An aspartate partway along a helix sat at the center of this site, ringed by heavy-chain side chains. It belonged to a WXG100 family type VII secretion target from Microbacterium, and the binder was an antibody Fv. All structures and binding outcomes here are predictions, with no measurements behind them.

Target sequence: MPHHVPPPDPVYGASDAWIADLVTSAIVIVREVVADLQVSVAALSALESRVSWEGPAARAFRSRADQLCGSGIQSADSLGAALDDLRTVRDRVWVILGDGGHG

Starting Fv, numbered sequentially along each chain: VH: EVQLVESGGGLVQPGGSLRLSCAASGFTSSSRNMHWVRQAPGKGLEWVASIYRSTGRTYYADSVKGRFTISADTSKNTAYLQMNSLRAEDTAVYYCARDGLFQLYVFAYWGQGTLVTVSS VL: DIQMTQSPSSLSASVGDRVTITCRASQSIYNFLAWYQQKPGKAPKLLIYSASTLESGVPSRFSGSRSGTDFTLTISSLQPEDFATYYCQQDLSSSYTFGQGTKVEIK

Co-folded model of the target and the binder:
């Protein structure tokens, strides 16, 4: 008698669980980018504080450094909002896949 | 200087209600995630509730779900915890906490705490 | 919910000792773990986030590490001001959970 075992269908919960893992991987990457921004902003701020003399060049450097730090801070804020969205998606996927109901 | 200041704690009878406030000041970004964490006398830390300011989503510990409501007023940089149907086991110091700009989803800033005592 | 099991519950050590505190997650939490220090009567203070990243202003004698679901806080040379209770916390889930705490006492 032929042993007919159909190919295992993906277990829908298990198959779709990689979607939550993929979103989690994206969260990890974005958090790493935010950490890199922190390092860059901190380094630039430290360099700015070491520029203590006055003059046109010092003022131009401080102005440019302030602008770059501000841009870095604004980028971190935007990435934080994106992370909130990603976590919302992941949490919704977890509920759909794992906590006993489809909705 | 950055600050989180809790208020609204006190003595309340079981079944009663309280509203806690957490005023944030000195932060460059006014719209970050806010959290409530409690600590019963002599016990460890317990997360209670969070509000994600960018999405407006709220999350609650199972122990308080249906009884507590977290909310925020962006114009005042203030988060609130409405606590209803209070029980003796809700007795704790309640801390508010906030994410850092870069330290996301961890409690980078904490208030001083406000004591809630639920007793007959 | 993701459970965080912290050990030991307490320990006593001498100034200069290497102290190790462990925290085990009930499932994979990647590097989504933070460590906090709390002194009596004070709010907790963030020490480490993302398992191993030191918060600004935290002394370099503190370090964090991960092996699978096991996380370790190490104090390389215990100082008198390190007398405190330490908590781990996972931030993978939006339903955050803490370990039960480890009280470090100076002998």
């Amino acid at each position: 008698m032929p042993h007919h075992v159909p190919p295992p269908d993906p277990v829908y919960g298990a198959s779709d669980a990689w979607i939550a893992d993929l979103v989690t991987s994206a969260i990890v990457i974005v958090r790493e980018v935010v950490a890199d921004l922190q390092v860059s902003v901190a380094a630039l701020s430290a360099l700015e504080s070491r520029v203590s003399w006055e003059g046109p060049a010092a003022r131009a450097f401080r102005s440019r450094a302030d602008q770059l730090c501000g841009s870095g801070i604004q980028s971190a804020d935007s990435l934080g909002a994106a992370l909130d969205d990603l976590r919302t998606v992941r949490d919704r996927v977890w509920v759909i896949l794992g906590d006993g109901g489809h909705g | 200087e950055v600050q989180l200041v809790e208020s609204g704690g006190g003595l309340v009878q079981p079944g009663g209600s309280l509203r806690l406030s957490c005023a944030a000041s000195g932060f460059t970004s006014s719209s970050r995630n806010m959290h409530w964490v409690r600590q019963a006398p002599g016990k460890g830390l317990e997360w209670v509730a969070s509000i994600y300011r960018s999405t407006g989503r709220t999350y609650y510990a199972d122990s308080v779900k249906g009884r507590f409501t977290i909310s925020a007023d962006t114009s005042k940089n203030t988060a609130y915890l409405q606590m209803n149907s209070l029980r003796a086991e809700d007795t704790a110091v309640y801390y508010c906490a906030r994410d850092g700009l870069f330290q996301l989803y961890v409690f980078a800033y904490w208030g001083q705490g406000t004591l809630v005592t639920v007793s007959s | 919910d993701i459970q965080m099991t912290q050990s030991p519950s307490s320990l006593s050590a001498s100034v200069g000792d290497r102290v190790t505190i462990t925290c085990r997650a009930s499932q994979s939490i990647y590097n989504f773990l933070a460590w906090y220090q709390q002194k009596p009567g004070k709010a907790p203070k963030l020490l480490i986030y993302s398992a191993s990243t030191l918060e600004s202003g935290v002394p370099s004698r503190f370090s964090g590490s991960r092996s699978g679901t096991d996380f370790t806080l190490t104090i390389s040379s215990l100082q008198p001001e390190d007398f405190a209770t330490y908590y781990c916390q996972q931030d993978l889930s939006s339903s955050y959970t803490f370990g039960q705490g480890t009280k470090v006492e100076i002998k």

That aspartate, target D84, initially took hydrogen bonds from heavy-chain N33, S54 and Y105. Heavy-chain L101, F102 and L104 in CDR-H3 covered a largely nonpolar surface nearby, while the light chain reached from target T24 and R31 across to W94.

The first candidate carried heavy-chain D99→E, and its predicted binding surpassed that of the starting Fv. This CDR-H3 substitution kept the charge and added a methylene. Neither residue touched the target consistently, so the contacts did not explain the gain. The candidate became the working design.

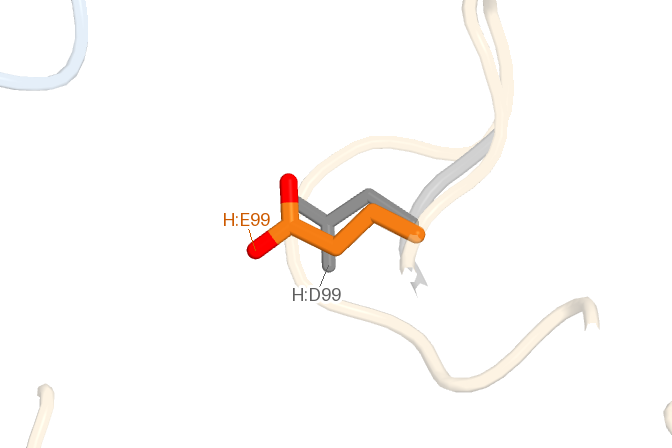
Heavy-chain D99→E, with the old side chain gray and the new one orange; target residues, otherwise blue, were too distant to be drawn. Each close-up shows one of several predicted models, with close polar atoms joined by dashes; the text follows the consensus of the predictions, so the two can differ.

Following heavy-chain F102→Y, the complex showed severely impaired binding in the model. The phenylalanine had packed against target L37, Q38 and A76, whereas the tyrosine variant could not be placed reliably. The added hydroxyl may have lacked room or a polar partner on that surface. F102 stayed.

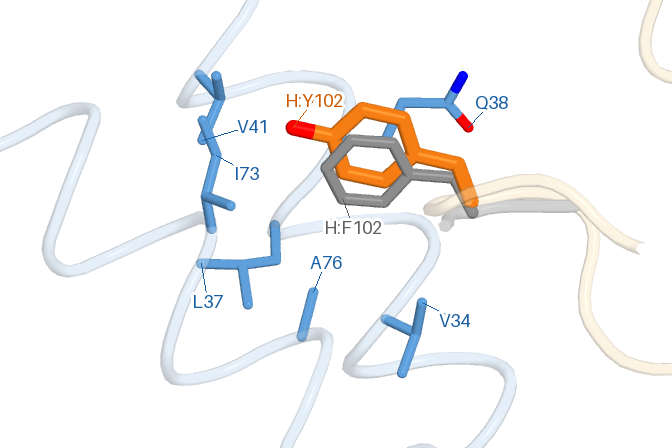
Heavy-chain F102→Y laid onto the earlier design's pose, among target V34, L37, Q38, V41, I73 and A76.

Set against the working design, the heavy-chain L101→I candidate had superior predicted binding and was carried forward. Leucine had touched target I73, A76 and D77, and isoleucine kept I73 and A76. With no new partner to credit, the benefit may have come from how the β-branched side chain shaped CDR-H3.

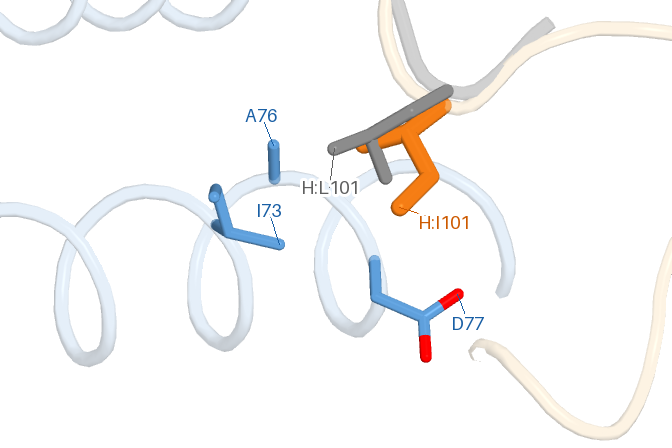
Heavy-chain L101→I beside target I73, A76 and D77.

Compared with the working design, the binder carrying light-chain S94→F showed a large loss of predicted affinity and was dropped. This CDR-L3 serine had hydrogen-bonded to target D91. Phenylalanine instead lay against target R87, T88 and D91, and heavy-chain Y59 lost its own bond to that aspartate. New packing probably could not repay the cost of depriving a carboxylate of its partners.

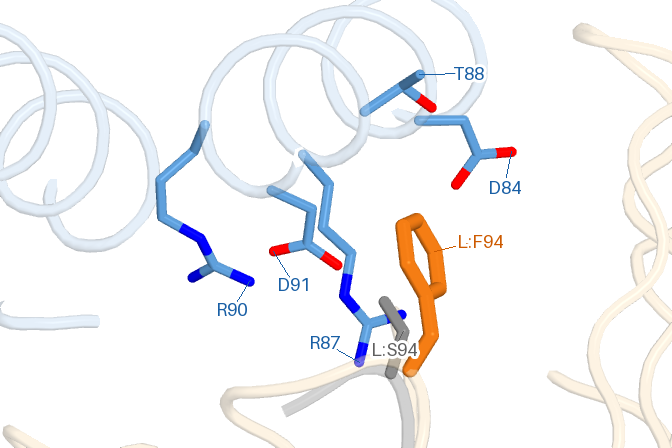
Light-chain S94→F with target D84, R87, T88, R90 and D91.

In terms of predicted binding, heavy-chain R57→K left the binder on par with the working design. The CDR-H2 arginine had rested on target T88, close to the like charge of target R92, while lysine made no lasting contact. Lost packing and relieved repulsion may have cancelled out. R57 was retained.

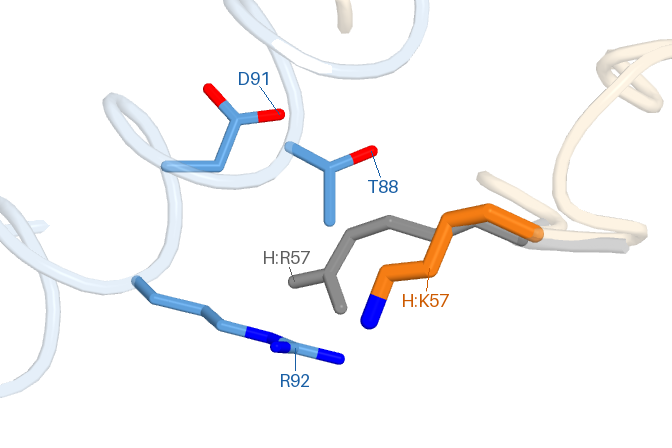
Heavy-chain R57→K near target T88, D91 and R92.

The next candidate combined heavy-chain S29→F and Y52→V with light-chain L92→F, and its computed binding exceeded that of the working design. Heavy-chain position 29 in CDR-H1 had no stable contact either way, and V52 in CDR-H2 packed against target D84 as tyrosine had, although heavy-chain T55 lost touch with target D84 and D85. Light-chain F92 kept the backbone hydrogen bond to target R90 and added packing against T24 and W94. That extra coverage was a plausible source of the gain, but no substitution was tested alone. All three entered the working design.

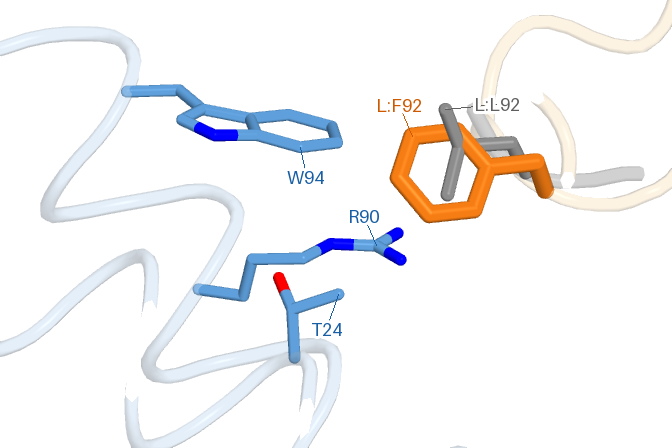
Light-chain L92→F with target T24, R90 and W94.

After heavy-chain I101→V, modelled binding was essentially unchanged. Isoleucine had been contacting target I73 and D77, and valine touched I73 and A76, while heavy-chain R32 gained a hydrogen bond to the target D77 backbone. Either β-branched residue seemed to suit the position, and I101 remained.

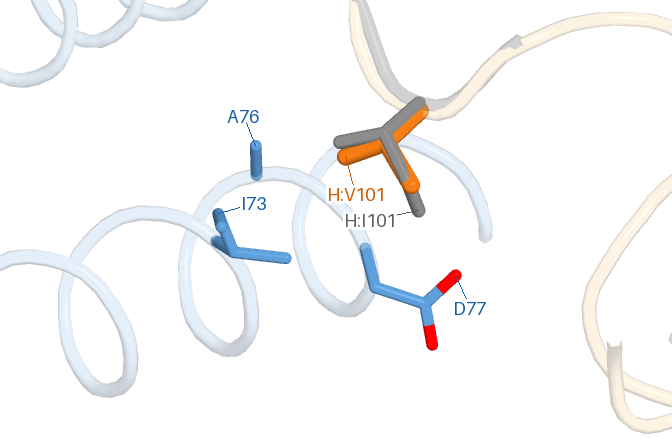
Heavy-chain I101→V beside target I73, A76 and D77.

When light-chain Y30→F was set against the working design, their predicted binding was indistinguishable. Both rings lay on target T24 and V28, suggesting that the hydroxyl contributed little at this CDR-L1 position. The tyrosine was kept.

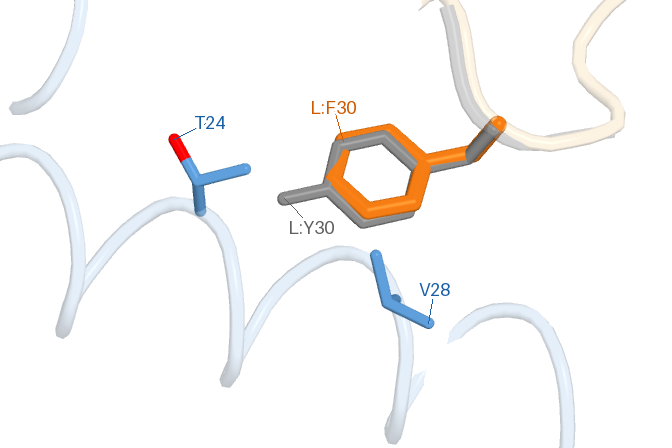
Light-chain Y30→F against target T24 and V28.

Relative to the working design, a candidate with heavy-chain R32→Y plus light-chain Y30→R and Y49→I showed a steep loss of expected affinity. Previously, R32 had formed a salt bridge with target D84, Y30 had covered target T24 and V28, and framework Y49 had hydrogen-bonded to target Q38. The new side chains seemed ill suited to those jobs, but no dependable pose emerged and the blame could not be divided. None was kept.

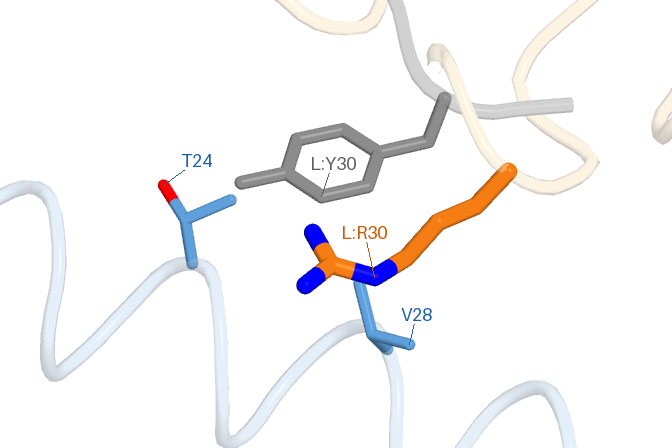
Light-chain Y30→R with target T24 and V28.

As for heavy-chain Y105→D, it was predicted to make the binder inferior to the working design. The CDR-H3 tyrosine had packed against target L83 and R87 while hydrogen-bonding to both the side chain and backbone of D84. Aspartate gained a salt bridge to target R87, but gave up L83 and put a negative charge beside D84. Heavy-chain L104 also lost its hold on target R31. Those costs apparently outweighed the new ion pair, and Y105 stayed.

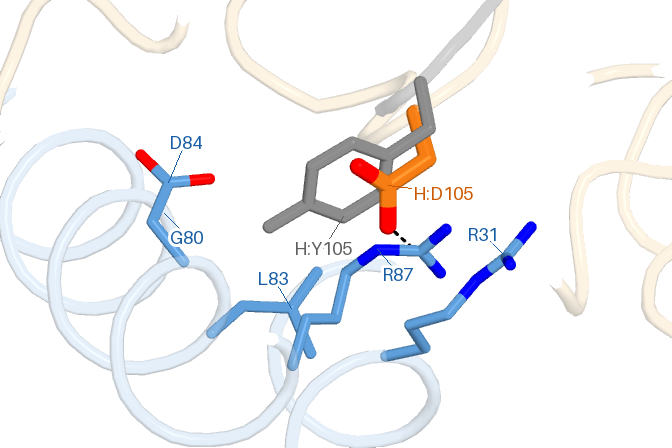
Heavy-chain Y105→D among target R31, G80, L83, D84 and R87.

Predicted binding by the heavy-chain Y105→M candidate trailed far behind that of the working design. Methionine preserved the packing against target L83 and R87 and even reached R31, but made no hydrogen bonds to D84. Nonpolar bulk alone seemed insufficient here, and the substitution was discarded.

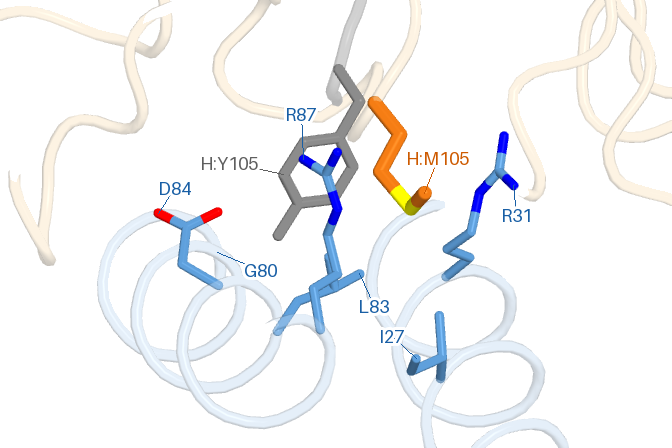
Heavy-chain Y105→M among target I27, R31, G80, L83, D84 and R87.

Following heavy-chain V52→Y and Y105→F together with light-chain F92→D, computed binding was greatly impaired. The restored Y52 still touched target D84. F105 kept the ring contacts with target L83 and R87 but lacked the hydroxyl that had bonded to D84. Light-chain D92 traded packing against target T24 and W94 for a salt bridge with R90. Either loss could have mattered, and the working design stood.

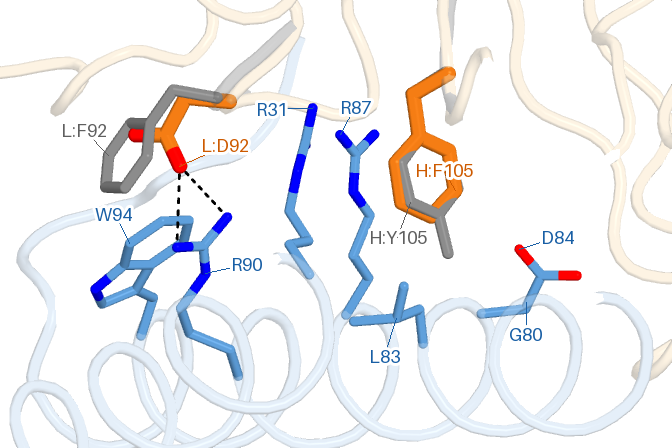
Heavy-chain Y105→F and light-chain F92→D with target R31, L83, D84, R87, R90 and W94.

The light-chain F32→L candidate was weighed against the working design, and its predicted binding was inferior. The CDR-L1 phenylalanine had spanned target I27, V28 and R31, whereas leucine reached only R31. A broad ring was probably needed to cover both turns of that helix, so F32 remained.

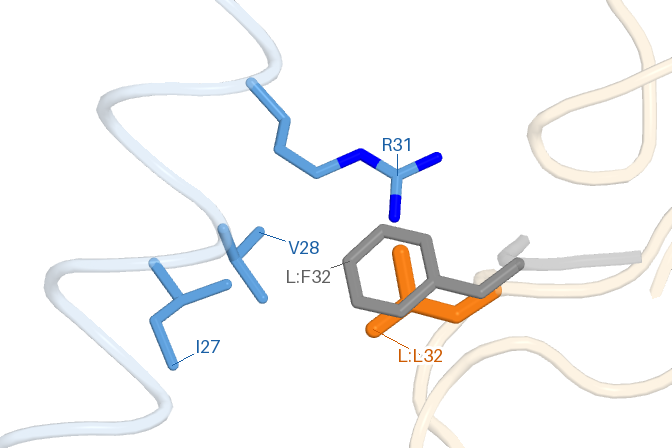
Light-chain F32→L against target I27, V28 and R31.

In comparison with the working design, the binder carrying heavy-chain S54→G and Y59→T with light-chain Y30→E showed no clear change in predicted affinity. The shortened CDR-H2 residues gave up hydrogen bonds to target D84 and D91, respectively, and E30 kept target V28 but not T24. Light-chain F92 picked up packing against target R90. The lost contacts seemed dispensable or compensated in this combination, which was not adopted.

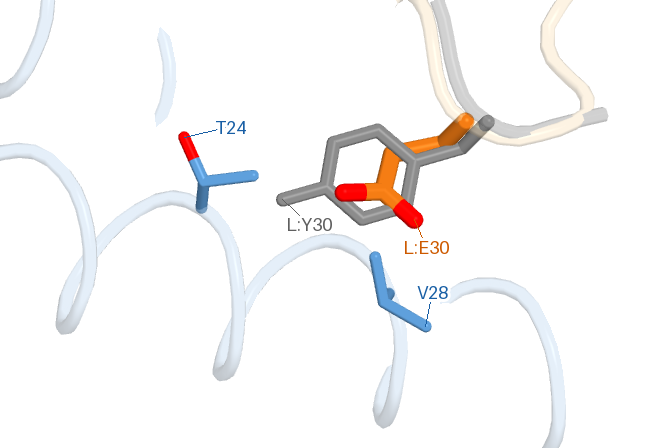
Light-chain Y30→E near target T24 and V28.

In terms of expected binding, heavy-chain Y105→F with light-chain Y49→V and S93→A made the binder far inferior to the working design. Each removed a hydroxyl: Y105 had bonded to target D84, Y49 had bonded to target Q38, and S93 had only grazed target R87 and R90. The candidate had no trustworthy pose and was set aside. Losing the D84 bonds fitted the earlier results, although the other substitutions could have contributed.

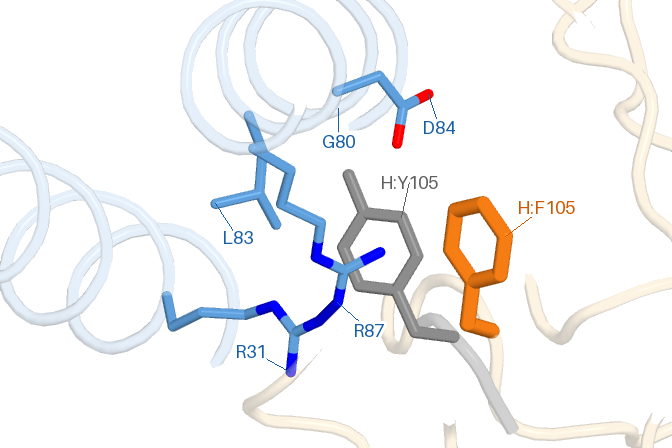
Heavy-chain Y105→F with target R31, G80, L83, D84 and R87.

Modelled binding by the heavy-chain Y105→L candidate fell far short of that of the working design. Like methionine, leucine kept contact with target L83 and R87 but could not hydrogen-bond to D84, and heavy-chain L104 again lost its packing against target R31. This suggested that tyrosine both supplied a polar anchor and helped position its neighbor. It stayed in place.

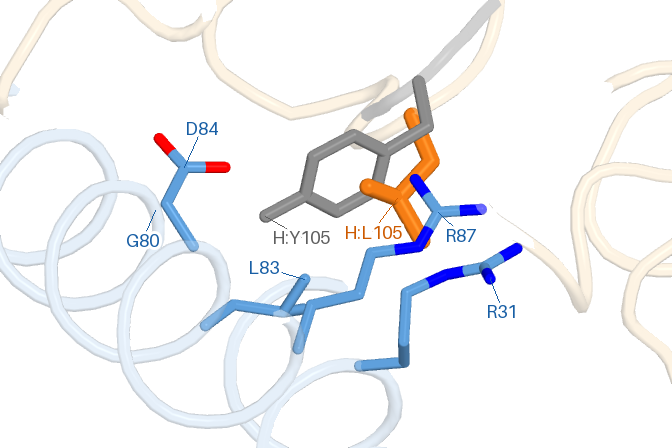
Heavy-chain Y105→L among target R31, G80, L83, D84 and R87.

The best design overall carried heavy-chain S29→F, Y52→V, D99→E and L101→I with light-chain L92→F, and was predicted to bind far better than the starting Fv, through a confidently modelled interface.

Final sequence: VH: EVQLVESGGGLVQPGGSLRLSCAASGFTFSSRNMHWVRQAPGKGLEWVASIVRSTGRTYYADSVKGRFTISADTSKNTAYLQMNSLRAEDTAVYYCAREGIFQLYVFAYWGQGTLVTVSS VL: DIQMTQSPSSLSASVGDRVTITCRASQSIYNFLAWYQQKPGKAPKLLIYSASTLESGVPSRFSGSRSGTDFTLTISSLQPEDFATYYCQQDFSSSYTFGQGTKVEIK

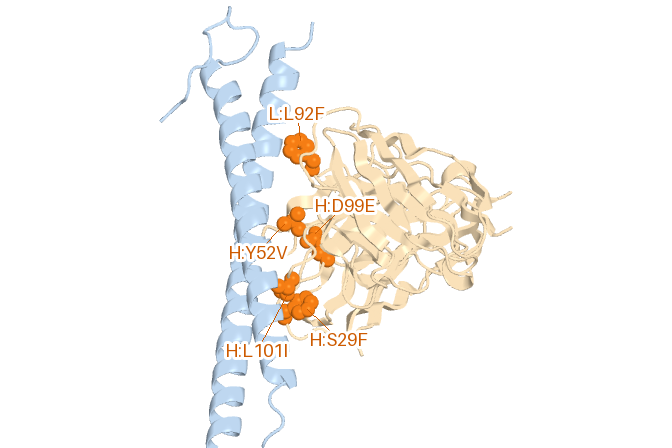
The final complex, with the target pale blue, the binder pale orange and side chains that differ from the start as orange spheres.

The predictions favored a nonpolar CDR-H3 with a well-placed hydroxyl. That meant tyrosine at heavy-chain 105 to cover target L83 and R87 while bonding to D84, phenylalanine at heavy-chain 102 against target L37 and A76, and isoleucine or valine at heavy-chain 101 beside target I73. Glutamate was preferred to aspartate at heavy-chain 99, for no visible reason. On the light chain, they favored phenylalanine at 32, a small hydrogen-bonding residue at 94 facing target D91 and, less certainly, phenylalanine at 92 against target W94. Heavy-chain 54, 57 and 59 and light-chain 30 looked more forgiving.

The changes to avoid were a hydroxyl on heavy-chain F102, a bulky ring at light-chain 94, a smaller side chain at light-chain 32, and any of the tested replacements for heavy-chain Y105. Light-chain Y49 also looked safer left alone, though it was only changed in combinations. In these models, neither extra packing nor a new salt bridge made up for taking the heavy-chain Y105 hydroxyl away from target D84.